The target is a transthyretin/hydroxyisourate hydrolase domain-containing protein from Actinomycetes.

Target sequence: MKLSIHITDSAFGVAAADVDVLLRCHVDGGWKDLVRGRTGADGTLAVWSGAPLESGVYQLVCDLDGYYAILGTVPLHPRAIVEFRVSDPVADLHLPLVVSSHSCLSYRGVS

Starting nanobody, numbered sequentially along the chain: QVQLQESGGGLVQPGGSLRLSCAASGTKVYMSTMGWYRQAPGKERELVASIRADDTKKYAESVEGRFTISRDNVKNTLYLQMNSLKPEDTAMYYCRDELEESWGQGTQVTVSS

Backbone model:
């Protein structure tokens, strides 16, 4: 299975590079960290690849404070948190995220 | 790369207090599960306290009620407040990012009269 994210900054019309991203899974009333990464120059990160991802509820946590601090602004959302369900452990999932200093939009993309 | 720098250790009398700090770079302390571990001479490292990204905290039974883990997201620093210190708390203390496998040099805590 492949889980990927593509972050774009709609305020400047560019890819959101160097955004820290954490994948975590819901367990026992809390969250267990699985893996982290950082978006590349094209705003893309292959968050999870190769192994099956067990069925369950997951979150992608994207550090917008860190990203916008470099740009000299304070975002309304310090982090963008996308909670999503994995139903098929082997099916690919692509999650675009469009951000600005005042907005976040997430949806399922076409891989 | 992730770098963690422990500080704030020292010599203290029984019943005293210390606050340990862990300055982080290459990671954000609020983006992952962070923990404090300790190792006494001749013993294995043991988890003392952890804090998840959602602020869920766990403590070893031996320190519960006496130690408090916290973080400062602006300073990117993890803390361990240690109150009512006992001689058995004497150890080298390390901070750790759960997703990282490497350890820093630690900070020594010595509790003696």
């Amino acid at each position: 299975m492949k889980l990927s994210i593509h972050i774009t900054d709609s305020a400047f019309g560019v890819a959101a590079a160097d955004v820290d991203v954490l994948l975590r899974c819901h367990v026992d009333g809390g969250w267990k960290d699985l893996v982290r990464g950082r978006t590349g120059a094209d705003g893309t990160l292959a968050v999870w690849s190769g192994a099956p991802l067990e069925s369950g509820v997951y979150q992608l946590v994207c550090d917008l404070d860190g990203y916008y601090a470099i740009l000299g602004t304070v975002p309304l959302h310090p982090r963008a948190i996308v909670e999503f369900r994995v139903s098929d452990p082997v099916a690919d999932l692509h999650l675009p995220l469009v951000v600005s200093s005042h907005s976040c939009l997430s949806y399922r993309g076409v891989s | 790369q992730v770098q963690l720098q422990e500080s704030g250790g020292g010599l203290v009398q029984p019943g005293g207090s210390l606050r340990l700090s862990c300055a982080a770079s290459g990671t954000k302390v609020y983006m992952s599960t962070m923990g404090w571990y300790r190792q006494a001479p001749g013993k294995e490292r043991e988890l003392v306290a952890s804090i998840r990204a959602d602020d869920t905290k766990k403590y070893a039974e031996s320190v519960e009620g006496r130690f408090t883990i916290s973080r400062d997201n602006v300073k990117n620093t993890l803390y361990l407040q240690m109150n009512s210190l006992k001689p058995e708390d004497t150890a080298m203390y390390y901070c750790r990012d759960e997703l990282e496998e490497s350890w820093g040099q630690g900070t020594q805590v010595t509790v003696s009269s």

Every structure and effect on binding described here is a computed prediction, not a measurement.

## Design 1

What happens when the binder's CDR1 takes the change Thr33 to Arg? It is predicted to impair binding severely. Threonine hydrogen-bonds to target Asp33 through both backbone and side chain. Arginine's charge might seem to suit that partner, but the binder can no longer be placed reliably, perhaps because the long side chain lacks room.

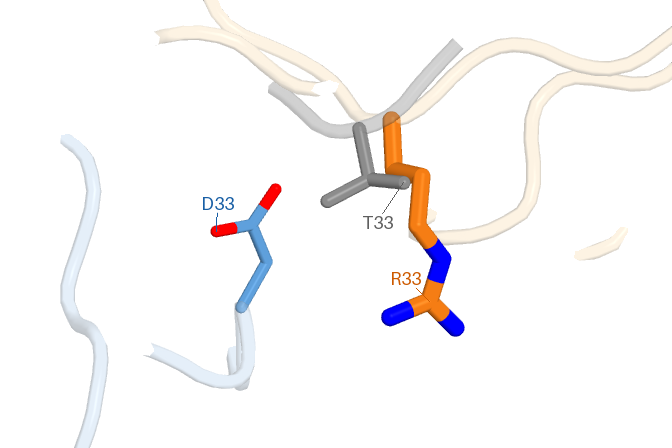
Thr33 to Arg beside target Asp33, with the old side chain gray, the new one orange and the target blue. The close-ups each come from a single predicted structure, whose polar contacts are dashed; the discussion ignores those that don't recur across predictions.

## Design 2

How does Asp54 to Lys in CDR2 fare alongside Asp97 to Ser and Glu100 to Asp in CDR3? Together they are predicted to impair binding greatly, leaving the pose uncertain. Asp54 only grazes the target, whereas Asp97 and Glu100 form salt bridges with target Arg36. Removing one bridging acid and shortening the other is a plausible cause.

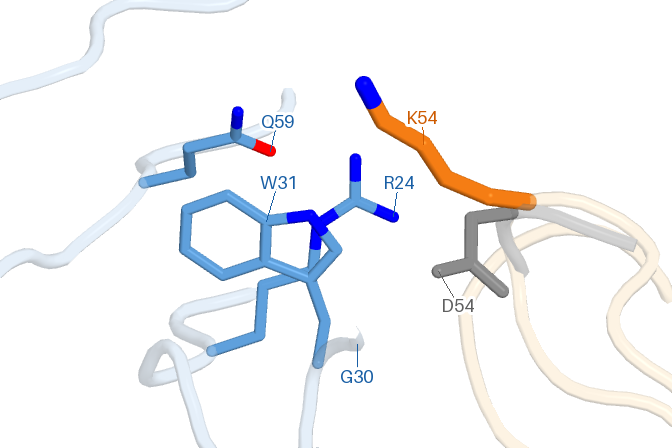
Asp54 to Lys, overlaid on the incumbent's pose near target Arg24 and Trp31.

## Design 3

What about the conservative pair Tyr30 to Phe, in CDR1, and Glu100 to Asp? The prediction is impaired binding, with no dependable pose. Phenylalanine lacks the hydroxyl for Tyr30's hydrogen bond to target Asp63, and aspartate has less reach toward target Arg36. Either could matter.

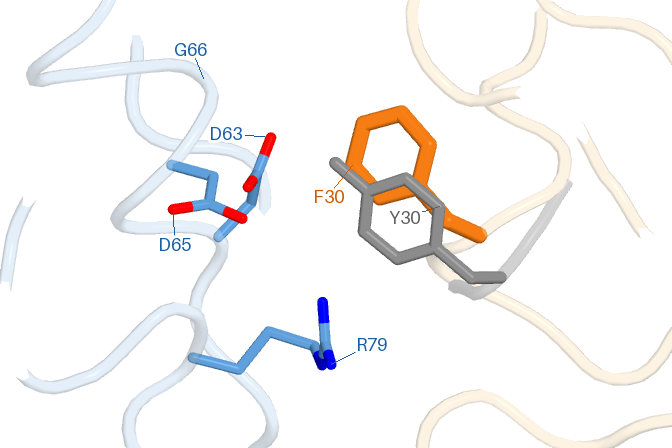
Tyr30 to Phe near target Asp63 and Arg79.

## Design 4

Do Tyr30 to Glu, Asp54 to Gln and Leu99 to Lys suit this surface? They are predicted to impair binding sharply. No trustworthy pose emerges, but the old contacts suggest why: glutamate would face the like charge of target Asp63, and lysine would bring positive charge to where CDR3's Leu99 rests along target Asp33 through Arg36.

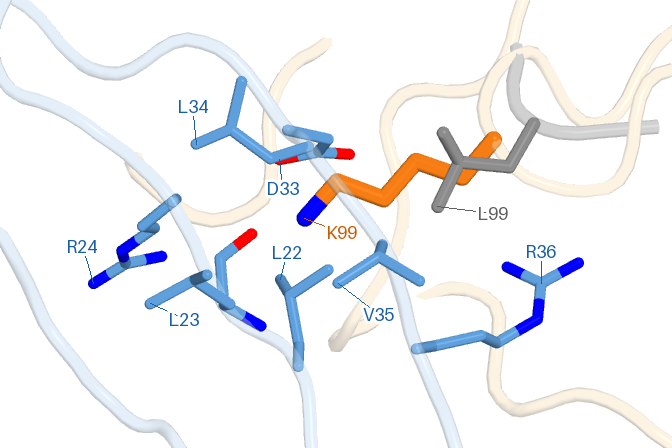
Leu99 to Lys, overlaid on the incumbent's pose beside target Asp33 through Arg36.

## Design 5

Within CDR1, what follows from Thr27 to Asn with Tyr30 to Leu? Binding is predicted to be greatly impaired, and the binder's placement becomes unclear. Thr27 merely brushes target Arg36, so the likelier loss is Tyr30, which hydrogen-bonds to target Asp63 and lies against target Arg79.

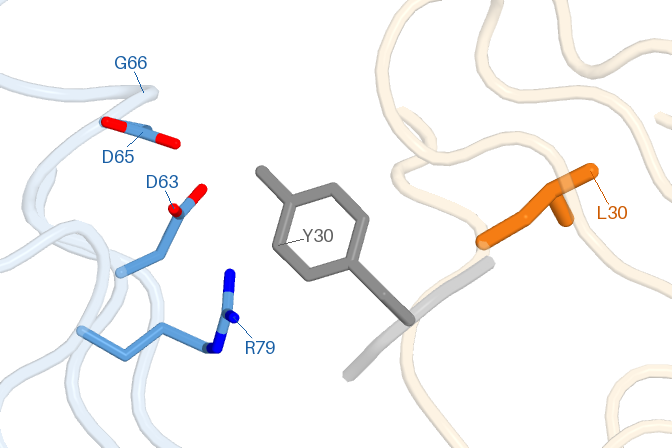
Tyr30 to Leu, overlaid on the incumbent's pose near target Asp63 and Arg79.

## Design 6

What does Arg52 to Thr do in CDR2? It is predicted to improve binding, and this design becomes the incumbent. Arginine leans on target Trp31 and hydrogen-bonds to its backbone, while threonine only skims target Arg24. However, binder Asp54 now packs against that arginine and forms a salt bridge, and binder Lys28 settles against target Asp20. Removing a bulky positive neighbour may free Asp54 to pair.

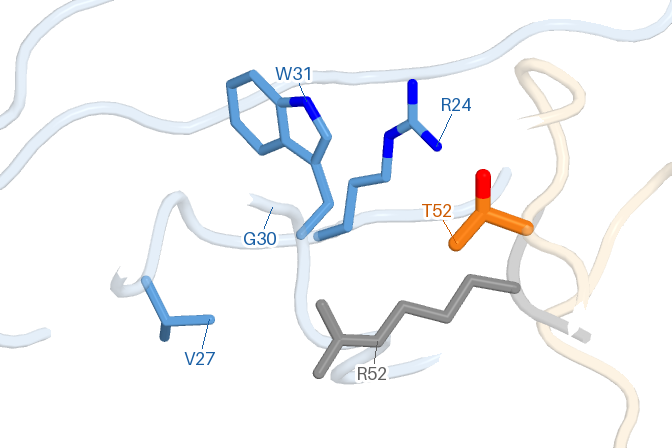
Arg52 to Thr near target Arg24 and Trp31.

## Design 7

How do Met31 to Phe and Ser32 to Gly in CDR1 combine with Thr56 to Val in CDR2? Predicted binding is essentially unchanged, so the incumbent stays. The ring adds target Leu22, Arg36 and Cys62 but gives up target Arg79, while binder positions 32 and 56 make little or no contact. Looser packing at binder Lys28 and Asp54, and binder Glu98 nearing target Asp33, may offset any gain.

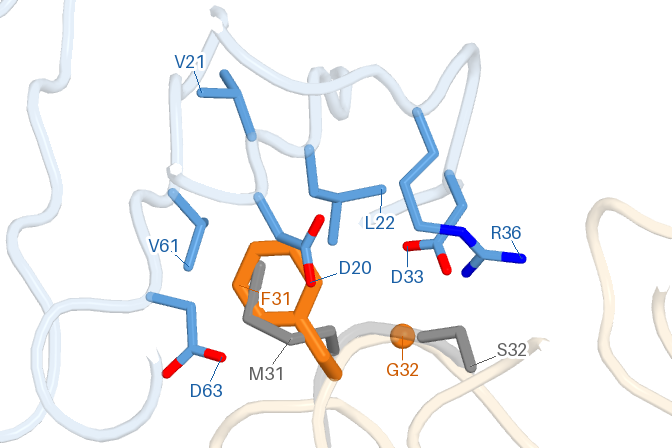
Met31 to Phe and Ser32 to Gly near target Leu22, Arg36 and Val61.

## Design 8

What comes of Lys28 to Pro in CDR1, with Asp97 to Glu and Leu99 to Phe? The trio is predicted to impair binding severely, with no reliable pose. Proline cannot replace lysine's salt bridges to target Asp20 and Asp63, and the larger CDR3 side chains may fit poorly around target Arg36.

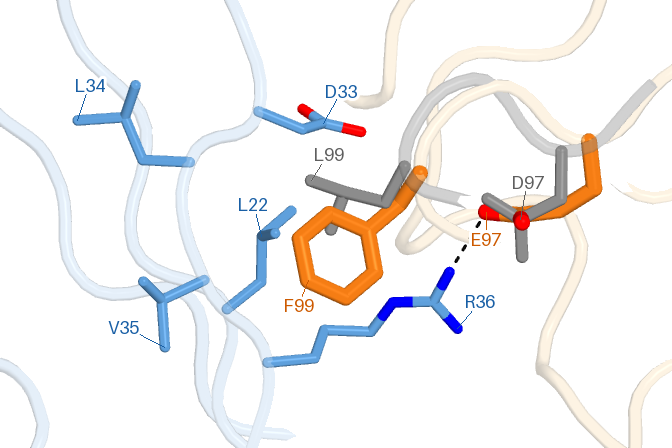
Leu99 to Phe and Asp97 to Glu beside target Asp33 through Arg36.

## Design 9

Does Ser32 to Arg with Asp97 to Tyr help or hurt? This pair is predicted to impair binding greatly and leaves the pose unresolved. Tyrosine cannot keep Asp97's salt bridge to target Arg36, and the new arginine, replacing a serine that just reaches the same residue, may repel it.

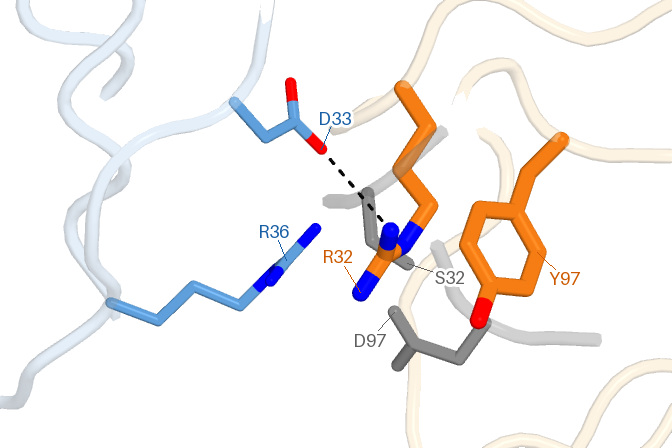
Ser32 to Arg and Asp97 to Tyr near target Asp33 and Arg36.

## Design 10

Where do Lys28 to Ile, Tyr30 to His and Asp97 to Ser lead? They are predicted to impair binding. Histidine keeps the hydrogen bond to target Asp63, though not the packing. Isoleucine touches target Asp20 without lysine's salt bridges, and serine lets go of target Arg36, so lost charge pairing probably contributes.

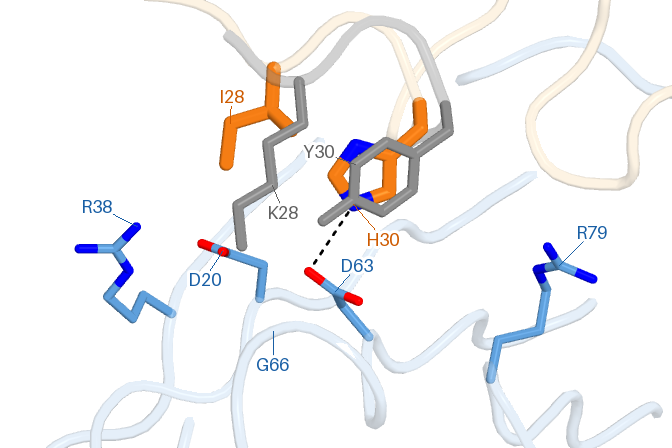
Lys28 to Ile and Tyr30 to His near target Asp20 and Asp63.

## Design 11

What if Met31 to Phe comes with Ala53 to Val and Lys58 to Asn in CDR2? Binding is predicted to improve, making this the incumbent. Like methionine, the ring covers target Asp20, Val21, Val61 and Asp63, but it trades target Arg79 for Leu22 and Cys62. Val53 lightly reaches target Val61, and Asn58 makes no lasting contact. Better hydrophobic coverage may outweigh packing lost at binder Lys28 and Asp54, though no change is isolated.

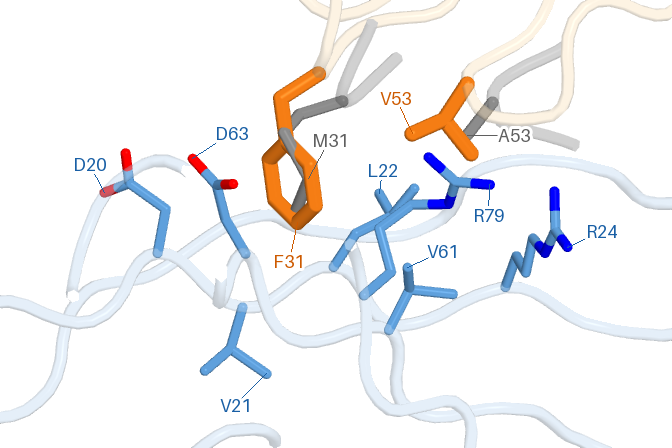
Met31 to Phe and Ala53 to Val near target Leu22, Val61 and Arg79.

## Design 12

How does the binder respond to Ser32 to Asp and Leu99 to Tyr? These changes are predicted to impair binding sharply. Asp32 turns serine's hydrogen bond with target Arg36 into a salt bridge, but binder Asp97 loses its own. Tyrosine bonds to that arginine's backbone while abandoning target Asp33 through Val35, and binder Thr33 loses its backbone hydrogen bond. The new contacts seem to displace more valuable ones.

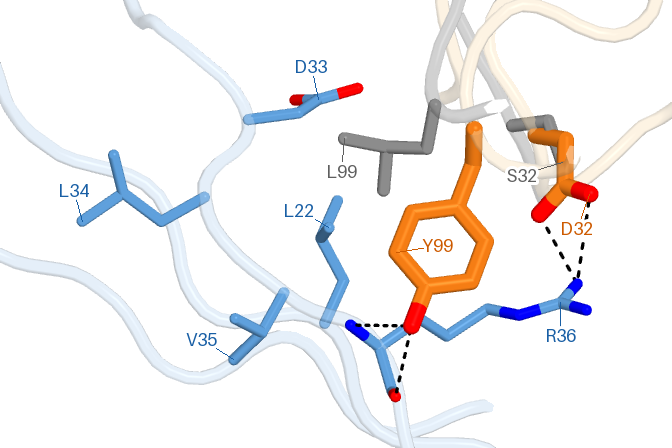
Leu99 to Tyr and Ser32 to Asp beside target Asp33 through Arg36.

## Design 13

What do Ser32 to Gly and Thr56 to Val do on this incumbent? They are predicted to improve binding, and both are carried forward. Serine's hydrogen bond to target Arg36 disappears, but binder Phe31 now presses against that arginine and makes a backbone hydrogen bond to it, while binder Val53 meets target Leu22. Val56 stays clear of the target, suggesting that glycine lets CDR1 settle. Only Val53 and Asn58 distinguish this sequence from design 7, so context appears to matter.

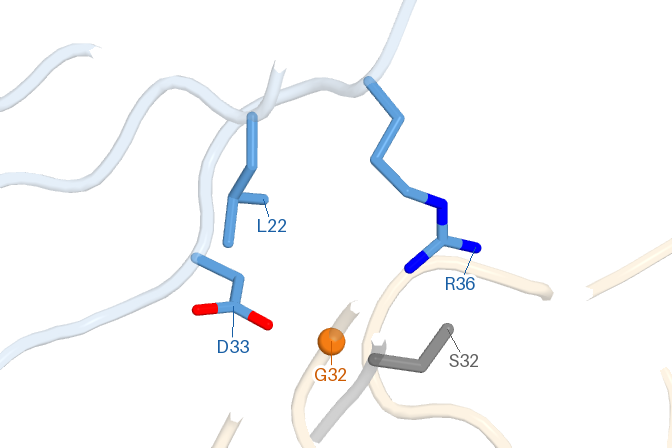
Ser32 to Gly near target Leu22, Asp33 and Arg36.

## Design 14

What is the effect of Leu99 to Arg alone? It is predicted to impair binding severely. Arginine still lies along target Asp33 through Arg36 and adds a hydrogen bond to target Leu34's backbone. Yet binder Phe31 and Val53 lose their packing against target Arg36 and Leu22, respectively. Extra length and positive charge beside target Arg36 may disturb the fit.

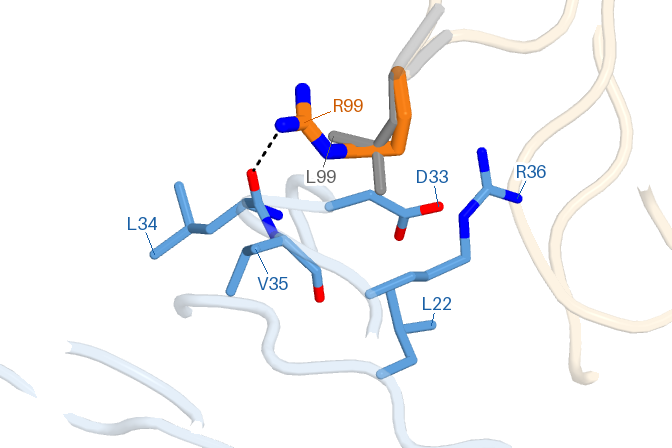
Leu99 to Arg beside target Leu22 and Asp33 through Arg36.

## Design 15

How about Tyr30 to Leu with Leu99 to Gln? Greatly impaired binding is predicted. Leu30 leaves target Asp63, and Gln99 retains only target Asp33. Binder Lys28 also loses its salt bridges and approaches the like charge of target Arg36, so the disruption extends beyond the changed positions.

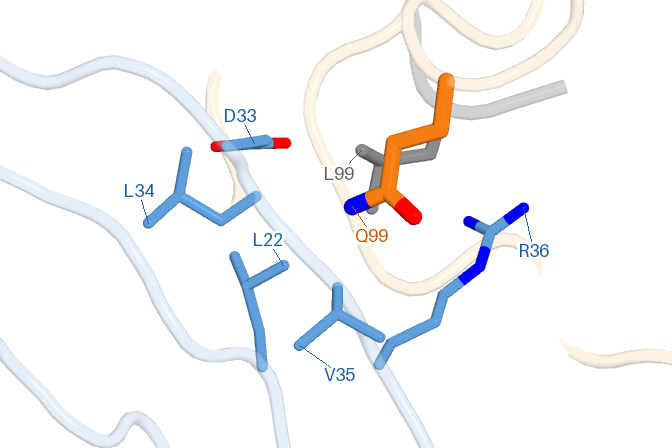
Leu99 to Gln beside target Asp33 through Arg36.

## Design 16

What results from Phe31 to Leu, Gly32 to Tyr and Leu99 to Val? The combination is predicted to impair binding. Leu31 keeps only target Asp20 and Asp63, and Val99 only target Asp33 and Leu34. Tyr32 lies against target Leu22 and Arg36, and binder Thr27 hydrogen-bonds to the latter, but this apparently cannot repay the lost coverage.

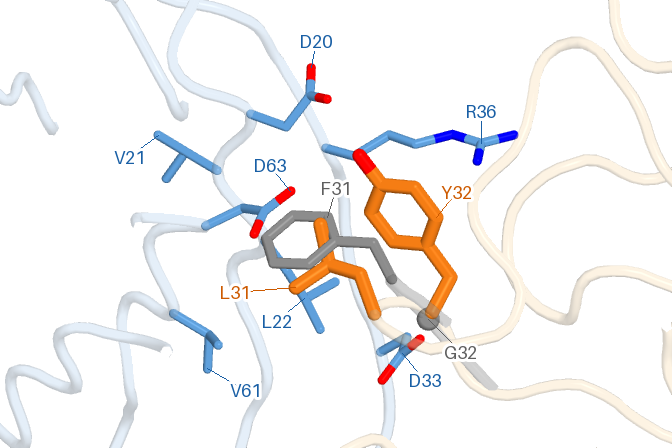
Phe31 to Leu and Gly32 to Tyr near target Asp20, Leu22, Arg36 and Asp63.

## Design 17

Does Leu99 to Ile make a difference? It is predicted to leave binding about the same, and the incumbent stays. Isoleucine, similar in size and equally nonpolar, covers the same target stretch from Asp33 to Arg36, although binder Val53 eases off target Leu22.

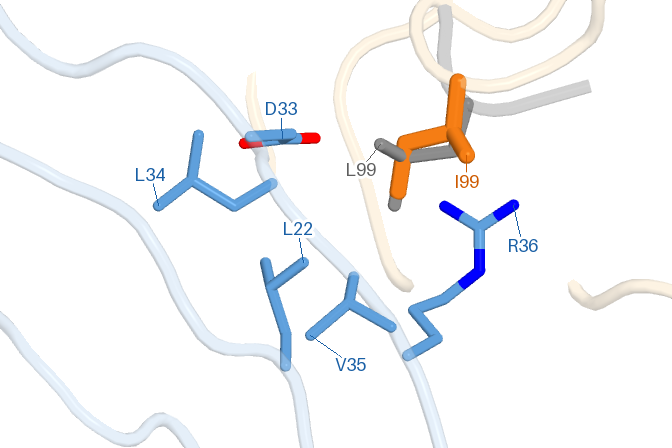
Leu99 to Ile beside target Leu22 and Asp33 through Arg36.

## What this target wants

Design 13 is the best overall, with predicted binding greatly improved over the start. It carries Met31 to Phe, Ser32 to Gly, Arg52 to Thr, Ala53 to Val, Thr56 to Val and Lys58 to Asn.

Final sequence: QVQLQESGGGLVQPGGSLRLSCAASGTKVYFGTMGWYRQAPGKERELVASITVDDVKNYAESVEGRFTISRDNVKNTLYLQMNSLKPEDTAMYYCRDELEESWGQGTQVTVSS

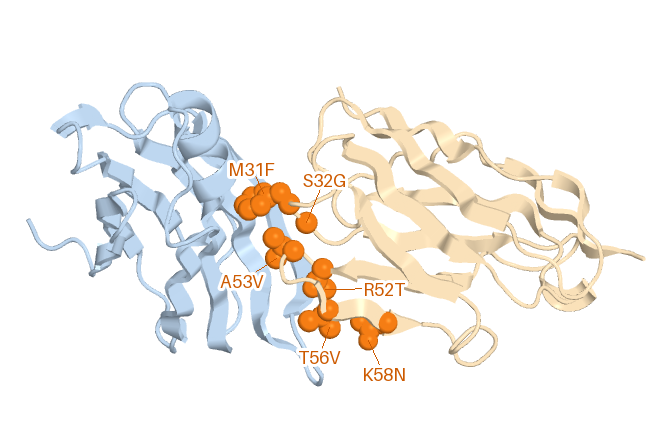
The final complex, with the target pale blue, the binder pale orange and the changed side chains as orange spheres.

The predictions favor well-fitted nonpolar side chains surrounded by matched charges. In CDR1, that means positive Lys28 for target Asp20 and Asp63, Tyr30's ring and hydroxyl for target Asp63, and small, polar Thr33 for target Asp33. Aromatic Phe31 spreads over target Val21, Leu22 and Val61, and is favored in combination with Gly32 and CDR2's Val53.

Also in CDR2, threonine is preferred to arginine at 52, with acidic Asp54 pairing with target Arg24. Val56 and Asn58 have no demonstrated role of their own. In CDR3, the predictions favor acidic Asp97 and Glu100 around target Arg36, and leucine or isoleucine at 99.

They disfavor arginine at binder positions 33 and 99. Designs replacing Lys28, Tyr30, Asp97 or Glu100 also fare worse, although those changes always come with others. A new salt bridge or hydrogen bond is best judged by what the rest of the interface gives up for it.